# Fitting a minibinder to a Knr4/Smi1-like domain

How does a helical binder cover greasy side chains when acids and hydroxyls lie right beside them? That is the problem at this site, formed mostly by strands and loops, on a Knr4/Smi1-like domain-containing protein from Cytophagales. Burying hydrocarbon pays, but burying a polar group without a partner costs.

The target sequence: MNWISRIEKLPRSASVTYRCNPPVVDEELAFLAAALEVRLPEELRQLYLLTDGLAEELQGIGTTGYLVLPAQVLLHENQRLRQTACYCVHDLLLVAPAYTGDYYGYLIADDGSVSTDIYIWSCTDNTRVRVAASLAEFLVSWVSSELTA

The starting minibinder, 93 residues long: MSKLELILEKFVKDVIGYLKGKRKGLYNEEKQKRARENIFNMFMNYLNNQEEFKDDEEIKELAKRVKDLMAKVDKDDNLTPEEIKEKFRKILQ

Backbone model:
Amino acid sequence: MNWISRIEKLPRSASVTYRCNPPVVDEELAFLAAALEVRLPEELRQLYLLTDGLAEELQGIGTTGYLVLPAQVLLHENQRLRQTACYCVHDLLLVAPAYTGDYYGYLIADDGSVSTDIYIWSCTDNTRVRVAASLAEFLVSWVSSELTA
Amino acid sequence: MSKLELILEKFVKDVIGYLKGKRKGLYNEEKQKRARENIFNMFMNYLNNQEEFKDDEEIKELAKRVKDLMAKVDKDDNLTPEEIKEKFRKILQ
């Protein structure tokens, strides 16, 4: 996976840019994976080794959200949801919020492995709908509402 | 681009993203309402944080027209992203 090239190729508009952060260190990723009892998908691991999440920014205004949460925020949100959601969600690794209050993320198989598919999870009825075949496709689809389809 | 144009462009991008999810059947009525409210509230927050727009009655009227147009766009399943962008661009004229 070449995340630098993929991030550079993300569709842009005049008003919205995408910001990288300093990379996450290996020790932090190992702690996160252990805490969530998951093998991090390789594409997500490689992204974090390049950048601590991916921020959306509105020029001259500021940060408007995250397409992929910073690692510490991801850890805390997944732990929070595992403790507070009406459903057992230990089979989810959630990476970004949706406008509706739902989350996008991966399904974790019984053996702790994770396929590359991205789902939207509904916290109100526990539905899981596949929305992309990979994190990279998810990012392109998320940002491309006006540029691709 | 002016600050107003940038804020509106971001809002339109968010509306288009919401509509794509809605058209794929991802949202019940409650989630649709929450998404529209969140997108508009973000738009208003960006406007209200700009000193030059504070207490500006023309900006308040513009925001009302933006909200009304979002409701109309939400009801029309045949609009393309390009048509949606053009409709919102005309609000600034």

Every structure and every effect on binding described here is computed, not measured in a laboratory. Each candidate is compared with the baseline, the best design so far, and all substitutions are in the binder.

## 1. Positions 9 and 17

Q: In helix 1, E9 hydrogen-bonds to target S15, and G17 grazes target S145. Take E to Y at position 9 and G to R at position 17: gain, loss, or wash?

A: A predicted loss. Y9 rests against target V16, while R17 reaches target L147 and W142, hydrogen-bonding to the latter's backbone. These contacts may not repay the lost serine bond, but the two substitutions cannot be judged separately.

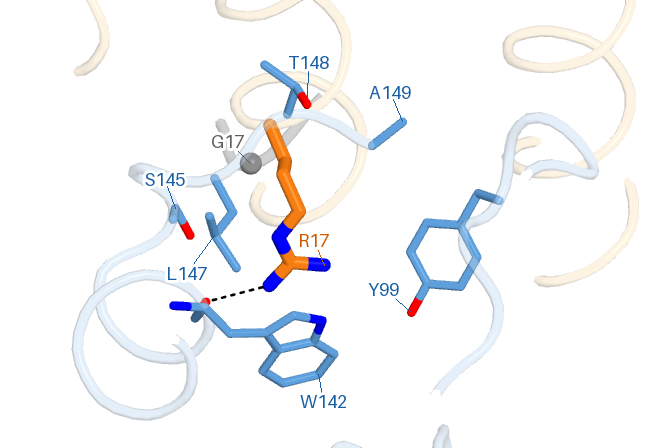
G to R at position 17 near target W142, S145 and L147, with the old side chain gray, the new one orange and target residues blue. The close-ups each come from a single predicted structure, whose polar contacts are dashed; only those that persist from model to model count as bonds in the text.

## 2. Position 13

Q: K13, in helix 1, hydrogen-bonds to the backbone of target V143. Does K to M at position 13 make a weaker or stronger partner?

A: Apparently neither, as modelled, so the baseline stands. M13 lies against target V16, and binder Y46 leaves target I61. The new hydrophobic contact may roughly offset what is lost.

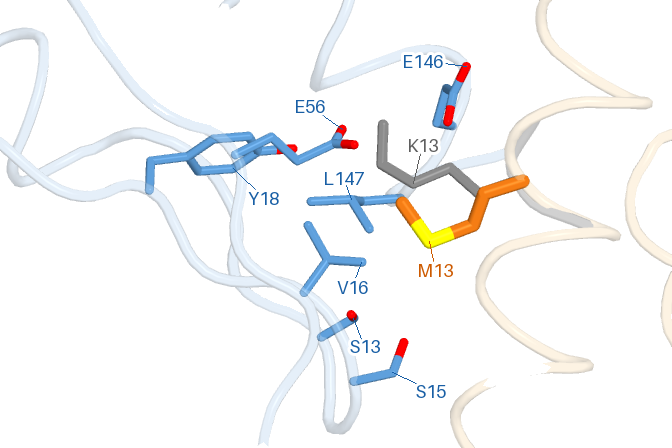
K to M at position 13, with target S15, V16, Y18 and E56.

## 3. Position 82

Q: E82, in helix 4, has no stable contact with the target. Is the interaction likely to be reinforced by E to I at position 82?

A: No, it is predicted to stay much as it is. Isoleucine finds no partner either, which probably explains the indifference. E82 stays.

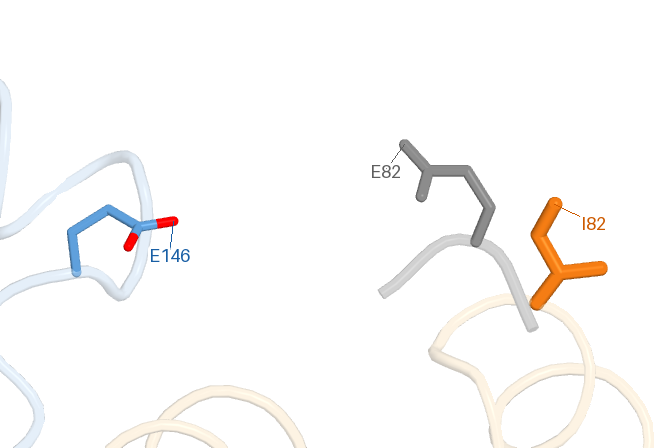
E to I at position 82, with target E146.

## 4. Position 81

Q: Neighboring P81 also lacks a lasting target contact. If the baseline acquires P to A at position 81, which way does binding move?

A: Upward, by prediction, and this becomes the baseline. A81 only brushes target S145 and L147, but binder L19 now meets target L147, binder K20 hydrogen-bonds to the backbone of target S141, and binder K10 settles against target E56. Alanine suits a helix and may let the binder seat itself differently.

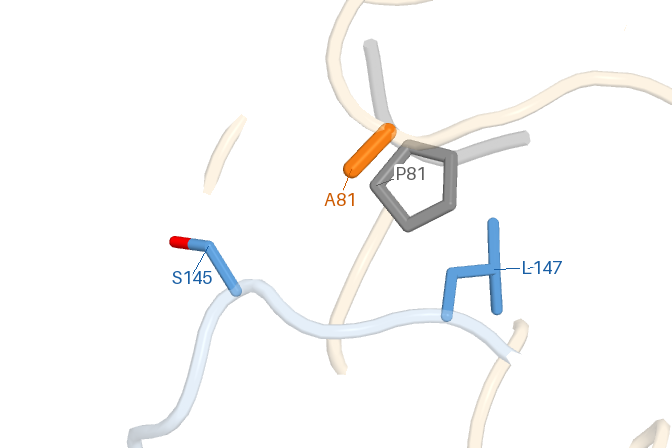
P to A at position 81, with target S145 and L147.

## 5. Position 10

Q: K10, in helix 1, forms a salt bridge with target E56 and lies against target V16, L58 and T64. Is K to R at position 10 a gain, a loss, or a wash?

A: A computed loss. R10 keeps the bridge and the L58 contact and hydrogen-bonds to T64, but leaves V16. Binder K31 also loses its salt bridge with target D102. The broad guanidinium group may fit less well, despite preserving the charge.

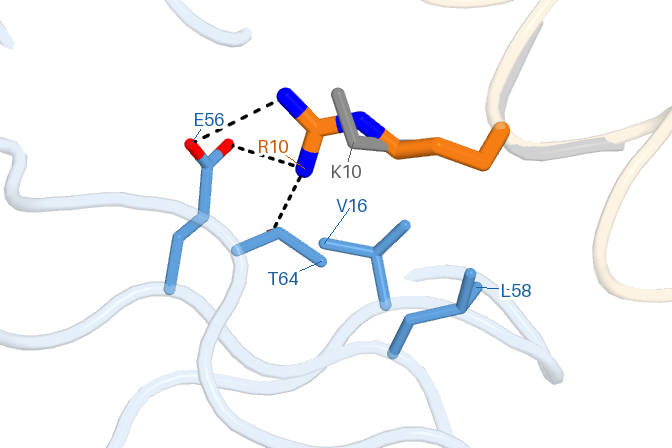
K to R at position 10, with target V16, E56, L58 and T64.

## 6. Position 10

Q: K10 offers both a charge to target E56 and a hydrocarbon stem to target L58. Does K to L at position 10 make a weaker or stronger partner?

A: Weaker, the prediction suggests. L10 touches target L58 and T64, but the salt bridge disappears, as does the bond from binder E9 to target S15. In these surroundings, hydrophobic contact seems insufficient compensation.

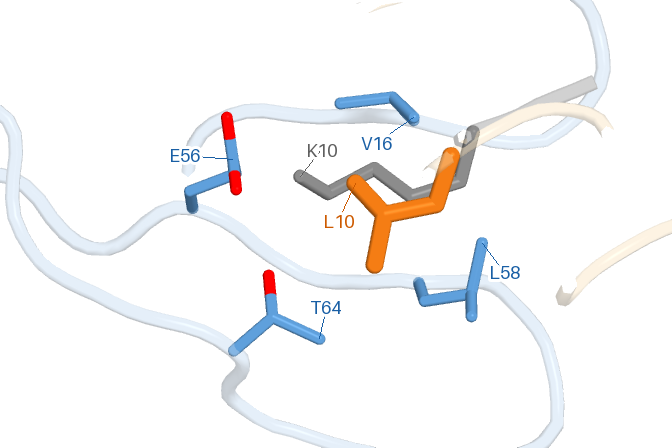
K to L at position 10, with target V16, E56, L58 and T64.

## 7. Positions 10 and 19

Q: K10 pairs with target E56, and L19, further along helix 1, rests on target L147. Are K to D at position 10 and L to N at position 19 likely to reinforce the interaction?

A: No, they are predicted to undermine it severely. The candidate has no reliable placement, so its contacts cannot be read. Aspartate could repel E56, and asparagine could spoil a leucine pairing; either or both may be responsible.

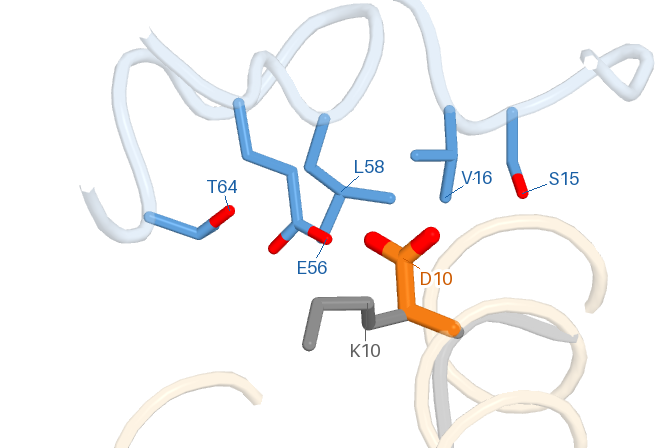
K to D at position 10, laid onto the baseline's pose, with target V16, E56, L58 and T64.

## 8. Position 6

Q: L6, early in helix 1, touches target S15 and Q59. Suppose the baseline acquires L to V at position 6: where does binding go?

A: Up, in the computed complex, and V6 is carried forward. It keeps both contacts and adds target L58, while binder D14 no longer sits close to the like charge of target E56. The shorter side chain may let the helix settle more comfortably.

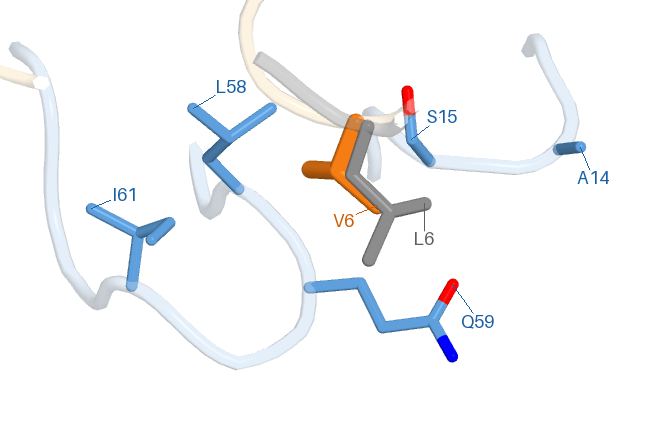
L to V at position 6, with target S15, L58 and Q59.

## 9. Positions 10 and 27

Q: K10 now bridges to target E56 and touches target L58, while Y27, in a loop, leans on target T100. Consider K to R at position 10 with Y to F at position 27: gain, loss, or wash?

A: A large predicted loss. Both new residues keep those same partners, so the contacts do not explain it. Arginine also fared poorly on the earlier baseline, but the cost of removing the tyrosine hydroxyl is not isolated.

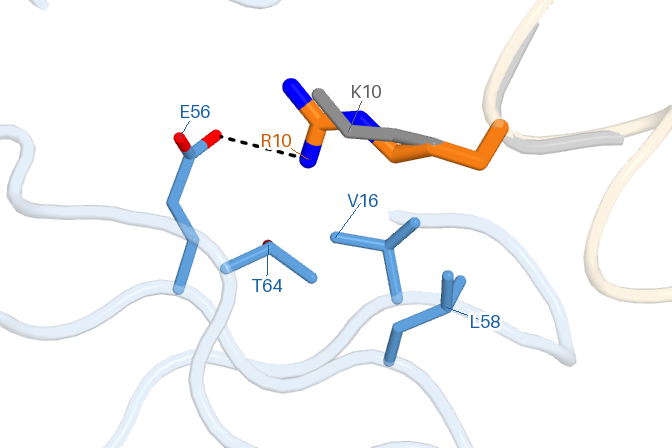
K to R at position 10, with target V16, E56, L58 and T64.

## 10. Position 42

Q: M42, in helix 2, makes no consistent target contact. Is the candidate with M to L at position 42 a weaker or stronger partner?

A: Neither, according to the prediction. Leucine does not engage the target either, so exchanging these hydrophobic residues probably matters little here. M42 stays.

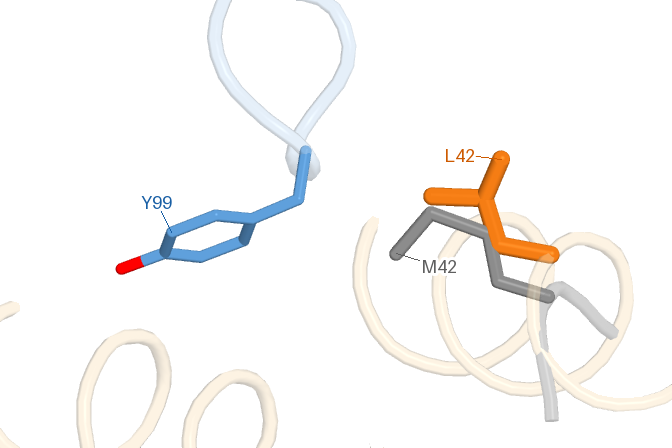
M to L at position 42, with target Y99.

## 11. Position 10

Q: With V6 in place, K10 still contacts target E56 and L58. Is K to L at position 10 likely to reinforce the interaction on this baseline?

A: No, it is expected to undermine it. L10 again meets target L58 and T64 at the expense of the salt bridge. Valine at position 6 does not seem to make that trade worthwhile.

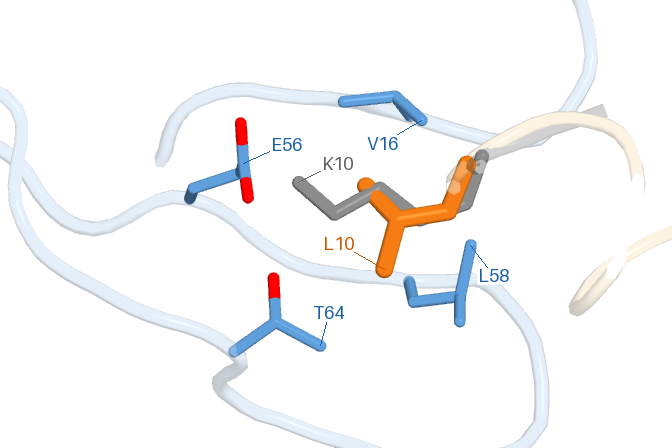
K to L at position 10, with target V16, E56, L58 and T64.

## 12. Positions 10 and 14

Q: One helical turn beyond K10 and its bridge to target E56, D14 lies against target Y99. With K to L at position 10 and D to Q at position 14, which way does binding move?

A: Upward, as predicted, and both substitutions enter the baseline. L10 touches target L58 and T64, and Q14 keeps Y99. Binder K31 gains target S122 and T127, and binder R34 hydrogen-bonds to the backbone of target G101, although binder K13 and Y27 lose contacts.

Only Q14 separates this candidate from the previous one, so it makes the difference when leucine is present. Perhaps an acid at 14 is tolerable near this acidic surface only while lysine balances it. Q14 alongside K10 remains untested.

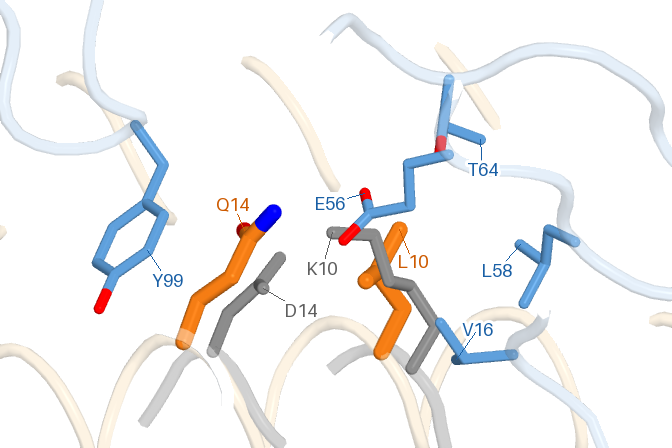
K to L at position 10 and D to Q at position 14, with target E56, L58, T64 and Y99.

## 13. Positions 18 and 38

Q: Y18, in helix 1, skims target Y99. N38, in helix 2, hydrogen-bonds to that residue's backbone and touches target T100. Are Y to L at position 18 and N to A at position 38 a gain, a loss, or a wash?

A: A large loss, by prediction. Both replacements make only glancing contact with this target loop, and binder R34 lets go of target G101. Alanine cannot supply the side-chain hydrogen bond, a plausible cause, though leucine may share the blame.

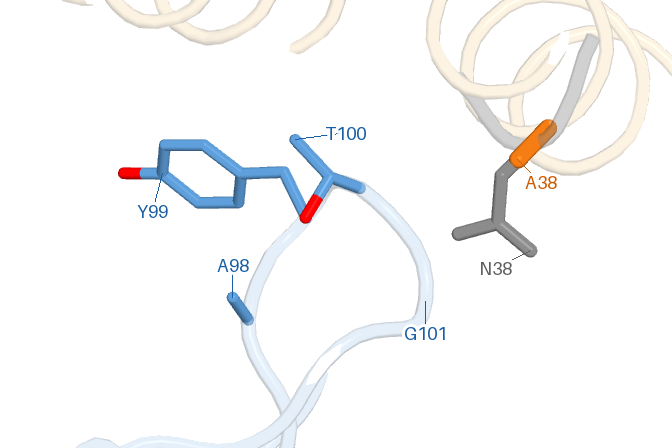
N to A at position 38, with target A98, Y99, T100 and G101.

## 14. Position 3

Q: K3, at the start of helix 1, lies against target I61. Does K to L at position 3 give a weaker or stronger partner?

A: Weaker, it appears from the computation. L3 keeps I61, and binder Y46 joins it there, so the contacts offer no explanation. Lysine's charge may simply suit an acidic target better.

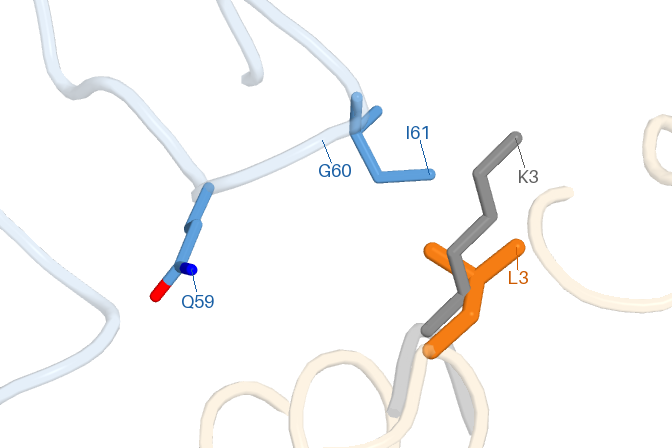
K to L at position 3, with target Q59, G60 and I61.

## 15. Position 10

Q: L10 sits against target L58 and T64. Is L to M at position 10 likely to reinforce the interaction?

A: No, it is predicted to undermine it greatly. M10 keeps L58 but trades T64 for target E56. Its longer chain may crowd the acid without offering the countercharge that lysine did.

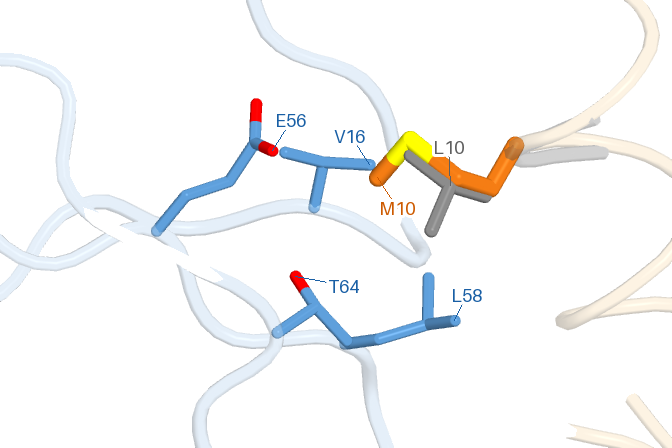
L to M at position 10, with target V16, E56, L58 and T64.

## What this target wants

The best design is candidate 12, which carries L to V at position 6, K to L at position 10, D to Q at position 14 and P to A at position 81. It is predicted to bind far better than the start, with a confidently modelled interface.

Its sequence: MSKLEVILELFVKQVIGYLKGKRKGLYNEEKQKRARENIFNMFMNYLNNQEEFKDDEEIKELAKRVKDLMAKVDKDDNLTAEEIKEKFRKILQ

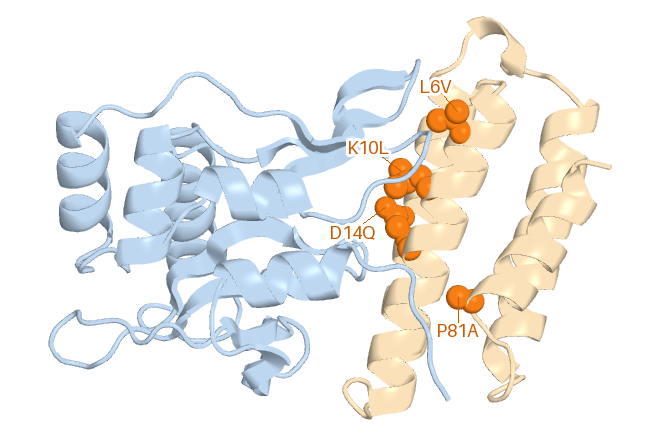
The whole final complex, with the target pale blue, the binder pale orange and the side chains that differ from the start as orange spheres.

Along helix 1, the predictions favor compact hydrophobic residues, V6 and L10, against target L58, but leucine at 10 wins only with neutral Q14 against target Y99. They prefer lysine to leucine at 3, beside target I61, and alanine to proline at 81, at the interface's edge.

Other contacts in the final model are worth preserving, though none is tested alone. Binder E9 hydrogen-bonds to target S15, L19 meets target L147, and K20 bonds to the backbone of target S141 and S144. In helix 2, N38 holds the backbone of target Y99 while I39 and M42 touch that residue, and positively charged K31 and R34 pair with target D125 and D102, respectively.

The predictions disfavor arginine or methionine at 10, and leucine there while D14 remains. They also warn against combining aspartate at 10 with asparagine at 19, or shrinking Y18 and N38 together. The hydrophobic replacements tried at 13, 42 and 82 offer no predicted advantage.